Antibody Fv variants against biphenyl 2,3-dioxygenase

The starting design is an antibody Fv that sits against the strands and adjoining loops of a target sequence from bacterial biphenyl 2,3-dioxygenase, with the heavy chain making most of the contact. All structures and binding outcomes here are computed, not measured.

Target: MTEATDFVTVAPAADLPPGERLVFEYGRHWVVVFNVDGEYYAIEDCCTHEEYPLSEGTLRGYSIECAKHGANFDIRTGEVLAPPAIIPVKTYPVRIQDGQIQVAVPG

Starting design: VH: QVQLVQSGAEVKKPGASVKVSCKASGYIFSVRNIHWVRQAPGQGLEWMGYINTIDGNAKYNEKFRGKATMTSDTSASTAYMELSSLRSDDTAVYYCARVGHLKHSFLYWGQGTTVTVSS VL: DIVMTQSPSTLSASVGDRVTITCKASQDISDYLAWYQQKPGKAPKLLISDADTLESGVPSRFSGSGSGTEFTLTISSLQPDDFATYFCQQYKEEVTTFGQGTKLEIK

Predicted complex (target, then binder):
């Protein structure tokens, strides 16, 4: 049974244009939100191989490459696309409501 | 460029209260908590707590629970800390601070606000 | 609370010297340790995070080492700008604590 997680309001959508990313902290989580041509995706901003921010890496399509050792993750599903990581990264639901970016992140 | 700019120095009598402000710029205010750190004269640094800028809830070091009240105003990109029932040992420099990225080390600091409590 | 103890309290040295400052934790903090430099009348400046990771723009003569309960900050060749007070900070726990400081003075 998955616990219900409320959406929190992070920032105006105008502050995250296409091709950009936004990193925020909430509770004990670091979350990066990507805007890919009007599609929004949120993942834990921490490479599962080492504690290094995925937001500092290169995004190619939906594959984010960790800048430290080159692990790749799918930002839509969190699944590992390339080593050395073997554990998926956590993803979070994202929505735009009343011009605001909202993310479902446990507090 | 991230900046934290604090309100000016305050001189207060024992029993009064003071509210220190910390105006943030160069980033989206709600993406980071704002922490408060105290430094008494000639002393080290003490973490006092933070205000969660997303949900408005504060987390306090238990030493300062009841002494400090931390709040924020997202529309003004400003965090506040109020100190109540001031005593002479509340004389200190009070810093606001923000973590950088992924780590809970403080990369950005306000310039500090000196609060002096004297009769 | 985790108690952080620095040594020495005061250190006198000359330009060009190699100096080492030690910070001990009352319990295991892994590598969740930062070092700060503070000059009179100024806010602390972050030098090192995660025990050994130099922050951007910090001179390479600064280095950190250690894990668990014992940590060191080393300045390989002192410069005039390095005379200041140095603090360590643990952030293993949410209630973060600082060492009492080490004042580095010109001899």
């Amino acid at each position: 049974m998955t616990e219900a997680t409320d959406f929190v309001t992070v920032a105006p959508a105008a502050d995250l244009p296409p091709g950009e990313r936004l990193v925020f902290e909430y509770g004990r989580h670091w979350v990066v939100v990507f805007n890919v041509d009007g599609e929004y995706y949120a993942i834990e901003d921490c490479c599962t191989h080492e504690e290094y921010p995925l937001s500092e890496g290169t995004l190619r399509g939906y594959s984010i490459e960790c800048a430290k050792h080159g692990a790749n993750f799918d930002i839509r599903t969190g699944e590992v696309l390339a080593p050395p990581a073997i554990i998926p990264v956590k993803t979070y639901p994202v929505r735009i409501q009343d011009g605001q970016i909202q993310v479902a992140v446990p507090g | 460029q991230v900046q934290l700019v604090q309100s000016g120095a305050e001189v207060k009598k024992p029993g009064a209260s003071v509210k220190v402000s910390c105006k943030a710029s160069g980033y989206i205010f709600s993406v980071r908590n704002i922490h408060w750190v105290r430094q008494a004269p000639g002393q080290g640094l003490e973490w006092m707590g933070y205000i969660n800028t997303i949900d408005g809830n504060a987390k306090y070091n238990e030493k300062f629970r009841g002494k400090a009240t931390m709040t924020s105003d997202t529309s003004a990109s400003t965090a506040y800390m109020e100190l109540s029932s001031l005593r002479s040992d509340d004389t200190a420099v009070y810093y606001c601070a923000r973590v950088g990225h992924l780590k809970h080390s403080f990369l950005y600091w306000g310039q500090g606000t000196t609060v002096t409590v004297s009769s | 609370d985790i108690v952080m103890t620095q040594s020495p309290s005061t250190l006198s040295a000359s330009v060009g010297d190699r100096v080492t400052i030690t910070c001990k934790a009352s319990q295991d903090i892994s590598d969740y340790l930062a070092w700060y430099q503070q000059k009179p009348g100024k806010a602390p400046k972050l030098l090192i995070s995660d025990a050994d990771t130099l922050e951007s723009g910090v001179p390479s003569r600064f280095s950190g080492s250690g894990s668990g309960t014992e940590f060191t900050l080393t300045i390989s060749s002192l410069q005039p700008d390095d005379f200041a007070t140095y603090f360590c900070q643990q952030y293993k726990e949410e209630v973060t604590t600082f060492g009492q400081g080490t004042k580095l003075e010109i001899k």

Numbering is sequential along each chain. Binder residues are marked heavy or light, and all others are the target's. In CDR-H1, heavy V31 pairs backbone to backbone with E25 and rests against L22 and F24. In CDR-H2, heavy I54 lies against V8, F24 and Y26, while CDR-H3 covers V23, W30 and P53. Light Y32 hydrogen-bonds to E51. Each step modifies the running best, initially this design.

How is heavy S30T/V99E expected to affect affinity: enhancing, reducing or neutral?

Prediction: Strongly affinity-reducing. Beforehand, heavy S30 hydrogen-bonds to the V10 backbone and heavy V99 rests on W30. The variant cannot be placed reliably, so its contacts are unknown. A carboxylate near the acidic E25 may be unfavourable, but neither substitution is tested alone.

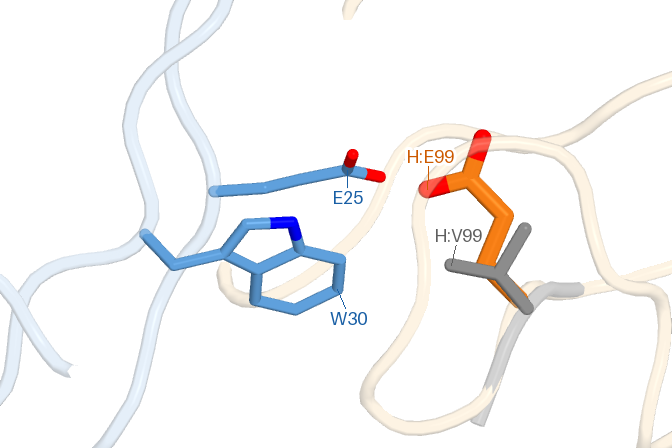
Heavy V99E laid onto the earlier design's pose near target E25 and W30, with the old side chain gray, the new one orange and target residues blue. Only one of the repeated predictions is pictured each time, with dashes for its possible hydrogen bonds; only those that persist from model to model count as bonds in the text.

Does heavy R32I/K103L weaken or strengthen predicted binding?

Prediction: It weakens binding. Heavy I32 keeps the arginine's contact with W30 but loses its packing against E25 and its hydrogen bond to the V23 backbone. Heavy L103 gains a backbone hydrogen bond to W30, which the lysine only grazes. Heavy I28 and S30 also lose their target contacts, and the combined losses may outweigh the gains.

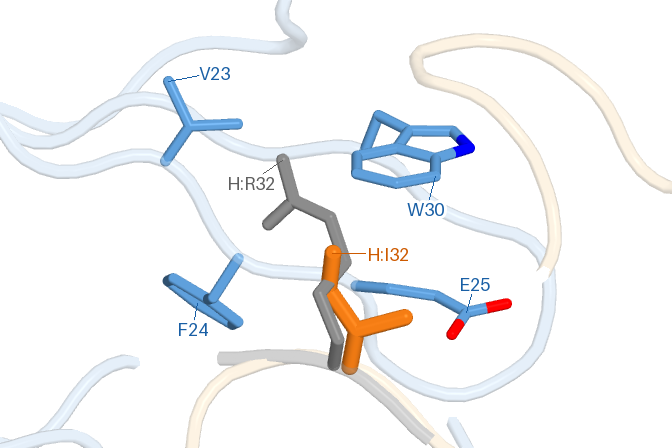
Heavy R32I beside target V23, F24, E25 and W30.

Is heavy I54F/L102I expected to hold the target more firmly than the running best does?

Prediction: No, far less firmly. Heavy F54 contacts V10 and F24, giving up the isoleucine's hold on V8 and Y26. Heavy I102 only brushes W30, where leucine lies against both W30 and P53. Both hydrophobic patches are disturbed, possibly because the bulky ring changes how the loops sit, though the two effects cannot be separated here.

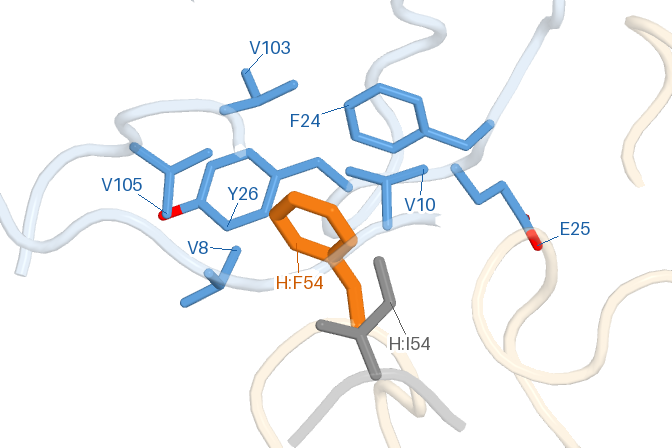
Heavy I54F among target V8, V10, F24 and Y26.

Is heavy I54Y alone predicted to enhance affinity, reduce it or leave it unchanged?

Prediction: Affinity-reducing. Tyrosine touches V8, F24 and Y26, just as isoleucine does, but neighbouring heavy D55 loses both its hydrogen bond and its packing with Y26. The larger ring seems to fit at its neighbour's expense, and new light-chain backbone bonds to R28 do not compensate.

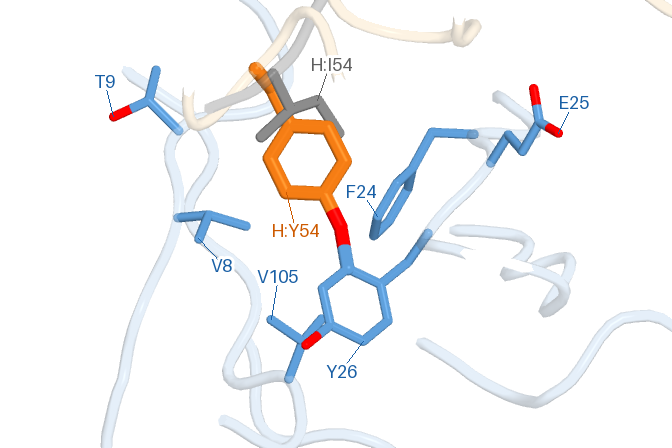
Heavy I54Y with target V8, F24 and Y26.

Does heavy R32L/N52Y weaken or strengthen modelled binding?

Prediction: Neither; it is about steady. Heavy L32 keeps contact with E25 and W30 but lacks the arginine's bond to V23. Heavy Y52 extends the asparagine's Y26 contact to G27. Heavy K103 gains a salt bridge with E51, while heavy I28 and S30 lose contacts. These changes appear to cancel, and the starting design remains the running best.

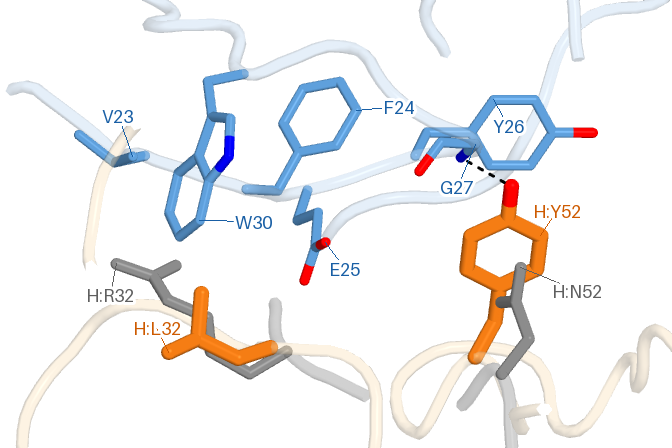
Heavy R32L/N52Y near target V23, E25, Y26, G27 and W30.

Would heavy N33G/I54L be expected to bind more firmly than the running best?

Prediction: No, much less firmly. Heavy N33 lies against E25 and bonds to it through its backbone, whereas glycine hardly reaches it. Heavy L54 keeps the isoleucine's partners and adds V10. The lost E25 contact and glycine's flexibility offer a plausible explanation, though leucine's different shape may also cost something.

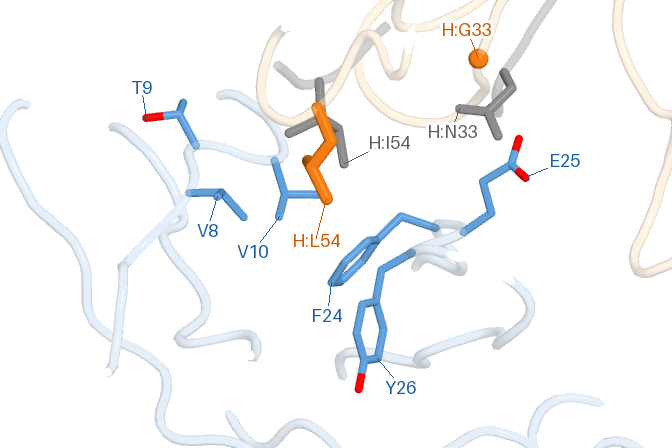
Heavy N33G/I54L with target V8, V10, F24, E25 and Y26.

Which describes the computed effect of heavy V99H/L102I on affinity: enhancing, reducing or neutral?

Prediction: Affinity-enhancing. Heavy H99 retains the valine's W30 contact and adds a hydrogen bond to E25. Heavy I102 still meets W30 and P53, and adds D45 and a backbone hydrogen bond to W30. The pair probably benefits from adding polar bonds while preserving packing. Heavy L102I fares very differently alongside heavy I54F, so context matters. Both substitutions are carried forward.

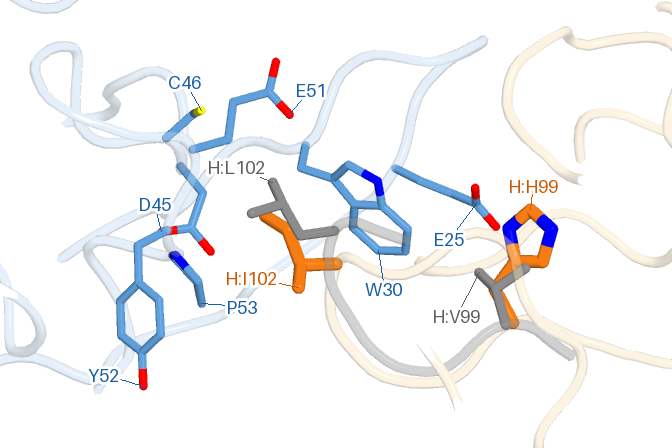
Heavy V99H/L102I beside target E25, W30, D45 and P53.

Does heavy V31Y/I54K weaken or strengthen predicted binding?

Prediction: It weakens binding greatly. The pose shifts, and heavy Y31 meets V23 and S55, abandoning the valine's L22 and F24 contacts and backbone pairing with E25. Heavy K54 retains only F24. A charged side chain probably suits this hydrophobic patch poorly, and tyrosine may be too broad to preserve the strand pairing.

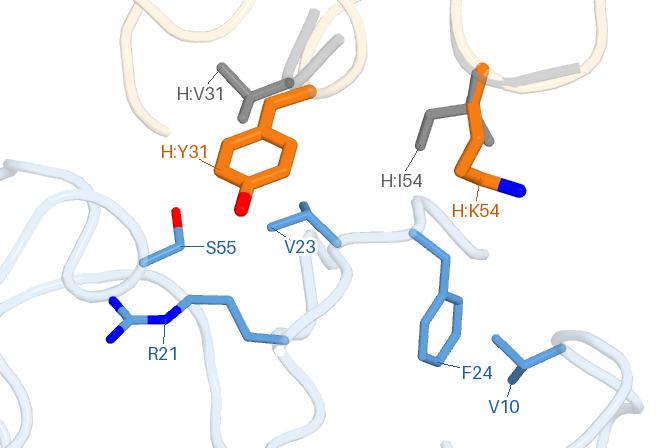
Heavy V31Y/I54K near target V23, F24 and S55, with the old binder laid onto the new pose.

Is the target predicted to be bound more firmly with heavy G100I/H101P?

Prediction: No, about as firmly. Heavy I100 only skims W30, as glycine does. Heavy H101 hydrogen-bonds to S55 and E56 in the running best; proline cannot, but it keeps V23 and adds W30. Nonpolar packing may offset the lost bonds. The pair is not kept.

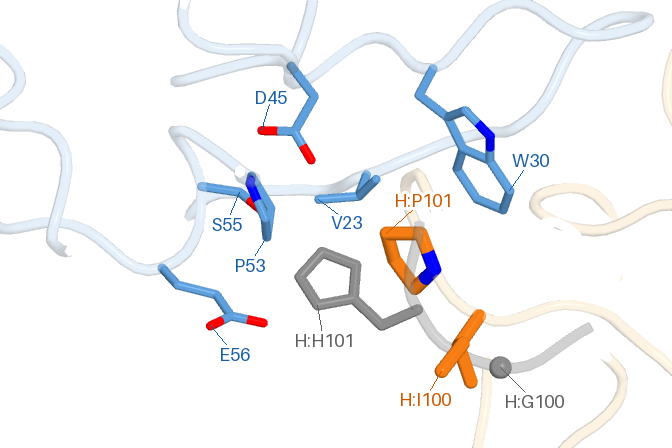
Heavy G100I/H101P with target V23, W30, S55 and E56.

How is heavy D55T expected to affect affinity: enhancing, reducing or neutral?

Prediction: Strongly affinity-reducing. Aspartate both hydrogen-bonds to Y26 and lies against it, while threonine scarcely touches it. Heavy N52 loses its Y26 contact too. As the only substitution, this points to the carboxylate being a well-placed acceptor for the tyrosine, a role threonine apparently cannot fill.

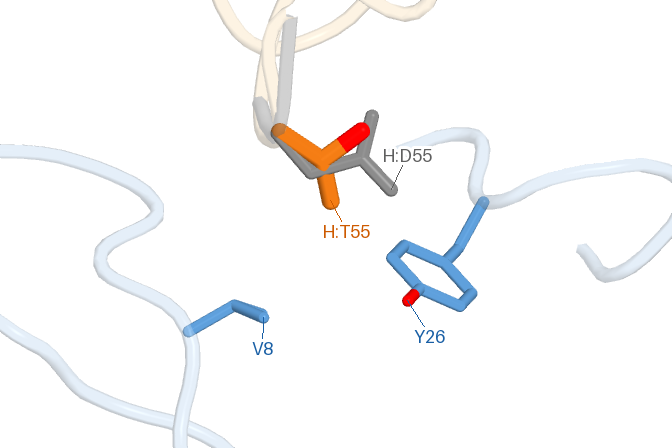
Heavy D55T beside target V8 and Y26.

Does heavy S30M weaken or strengthen modelled binding?

Prediction: It weakens binding. The serine hydroxyl bonds to the V10 backbone. Methionine has no equivalent donor and makes only glancing contact with T9, V10 and A11, so it seems to surrender a hydrogen bond for little packing in return.

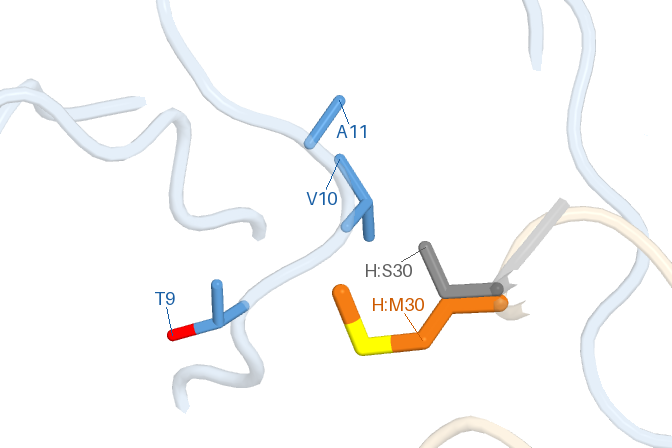
Heavy S30M near target T9, V10 and A11.

Is heavy R32H/H99V expected to hold the target more firmly than the running best does?

Prediction: Yes, more firmly. The local contacts do not explain it: heavy H32 keeps W30 but loses V23 and E25, and heavy V99 loses the histidine's E25 bond and only grazes W30. The benefit may lie elsewhere. Heavy N33 and N52 now hydrogen-bond to the G27 backbone and heavy Y50 settles against G27, although contacts with V10, D15 and L22 are lost. The pair is carried forward, returning heavy position 99 to valine.

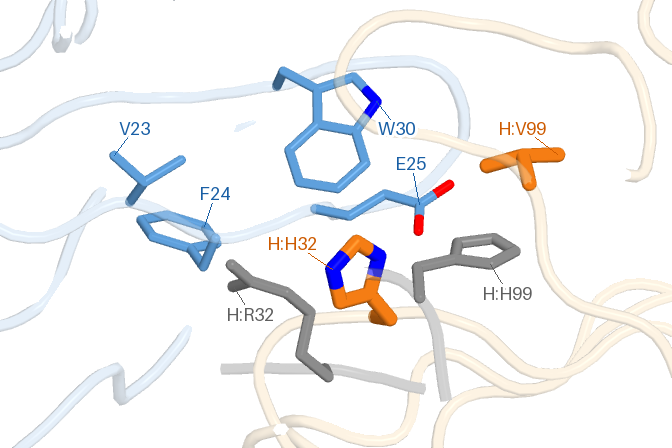
Heavy R32H/H99V with target V23, F24, E25 and W30.

Is heavy I102V/light Y32F predicted to enhance affinity, reduce it or leave it unchanged?

Prediction: Affinity-reducing, by a large margin. The shorter heavy V102 keeps W30 and P53 but no longer reaches E51 or Y52. Light F32, lacking a hydroxyl, loses the tyrosine's faint contact with E51. The heavy-chain contacts around G27 also disappear as those with V10, D15 and L22 return, suggesting that the G27 arrangement is the more valuable one.

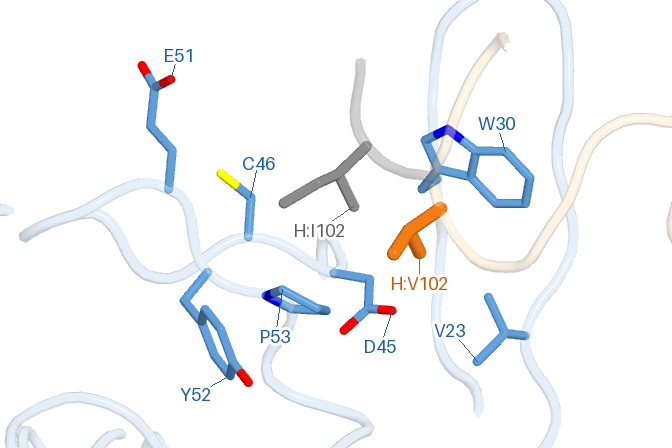
Heavy I102V among target W30, E51, Y52 and P53.

Does heavy H32G/light Y32K weaken or strengthen predicted binding?

Prediction: Neither; it stays about level. Heavy G32 gives up the histidine's W30 packing and merely brushes E25. Light K32 turns a marginal E51 contact into a salt bridge, and heavy V99 now rests on W30. These gains may balance the missing ring, and the running best is unchanged.

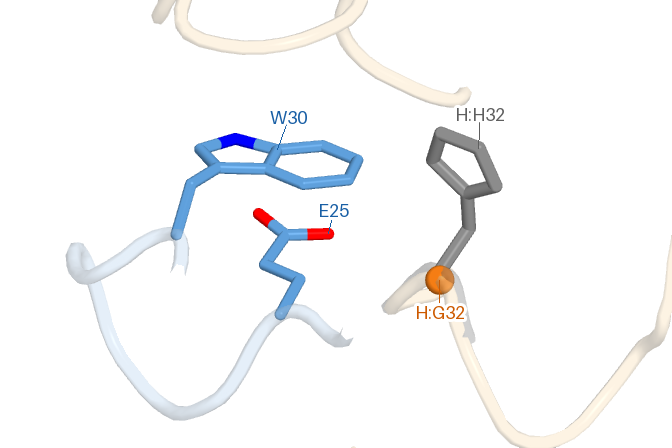
Heavy H32G beside target E25 and W30.

Would heavy V31R be expected to bind more firmly than the running best?

Prediction: Yes, more firmly. Arginine preserves the valine's F24 contact and backbone pairing with E25, and also reaches L22. Its long aliphatic stem probably helps, since it forms no modelled salt bridge. Heavy N33 gains a hydrogen bond to E25 and light Y32 one to E51, while heavy K59 loses its bond to the G107 backbone. The substitution is carried forward.

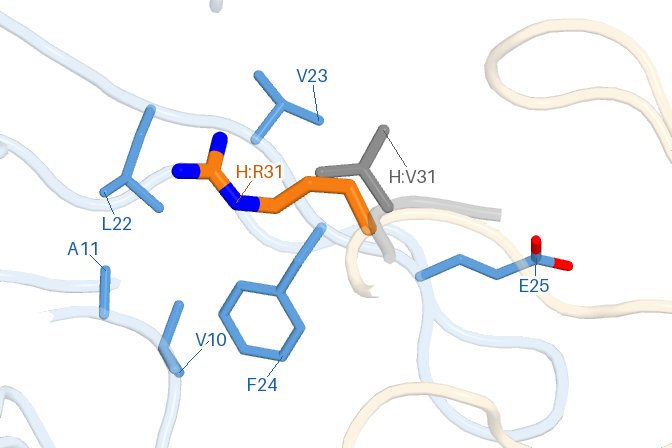
Heavy V31R with target L22, F24 and E25.

Which describes the computed effect of heavy N33Y/light E93Q on affinity: enhancing, reducing or neutral?

Prediction: Strongly affinity-reducing. Heavy Y33 adds packing against Y26 and G27 but lacks the asparagine's side-chain bond to E25. Heavy Y50 and N52 lose their contacts with that same stretch, suggesting crowding by the ring. Light Q93 also loses the glutamate's backbone bond to R28, so either substitution may contribute.

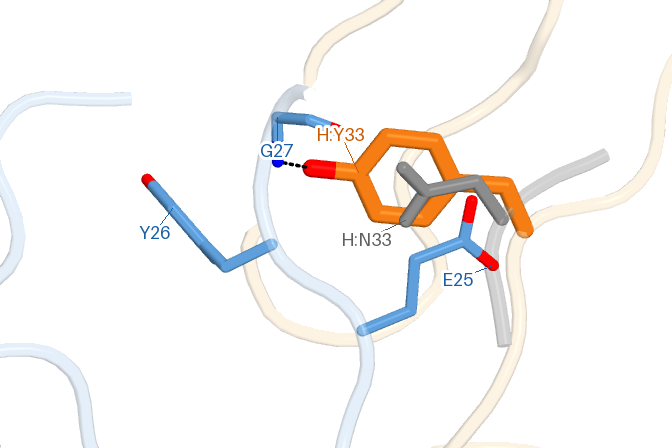
Heavy N33Y near target E25, Y26 and G27.

The best design overall carries heavy V31R/R32H/L102I. It is predicted to bind far better than the start, and its interface is modelled with confidence.

Final design: VH: QVQLVQSGAEVKKPGASVKVSCKASGYIFSRHNIHWVRQAPGQGLEWMGYINTIDGNAKYNEKFRGKATMTSDTSASTAYMELSSLRSDDTAVYYCARVGHIKHSFLYWGQGTTVTVSS VL: DIVMTQSPSTLSASVGDRVTITCKASQDISDYLAWYQQKPGKAPKLLISDADTLESGVPSRFSGSGSGTEFTLTISSLQPDDFATYFCQQYKEEVTTFGQGTKLEIK

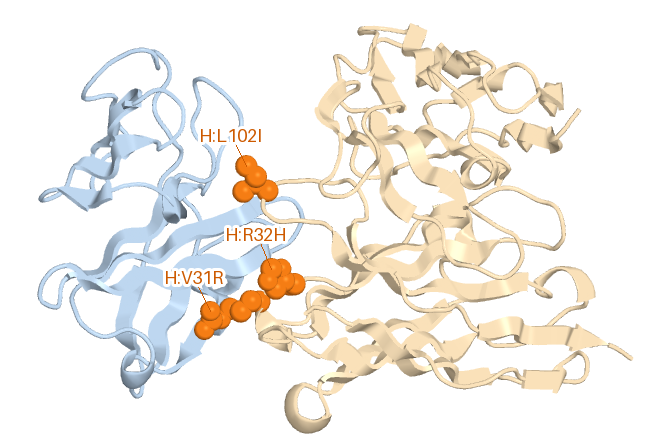
The whole final complex, with the target pale blue, the binder pale orange and side chains that differ from the start as orange spheres.

What does this target want from a binder?

The predictions favour a close fit along target F24 to W30. Heavy position 31 should pair with the E25 backbone while reaching L22 and F24, as arginine does. Compact polar residues suit the next stretch: heavy N33 and N52 bond to G27, and heavy D55 and N57 to Y26. Isoleucine is favoured at heavy 54, against F24 and Y26, and appears to suit heavy 102, across W30, Y52 and P53. The backbones of light Y91, K92 and E93 hold R28, and light position 32 offers E51 a polar partner. Heavy positions 32, 100 and 101 look more tolerant, though they are changed only in pairs.

Single substitutions argue against threonine at heavy 55, tyrosine at heavy 54 and methionine at heavy 30. With less certainty, paired ones disfavour the other replacements tried at heavy 54, tyrosine at heavy 31, glycine or tyrosine at heavy 33, glutamate at heavy 99 and valine at heavy 102. In general, the predictions favour extra packing that leaves the hydrogen bonds around target E25, Y26 and G27 intact.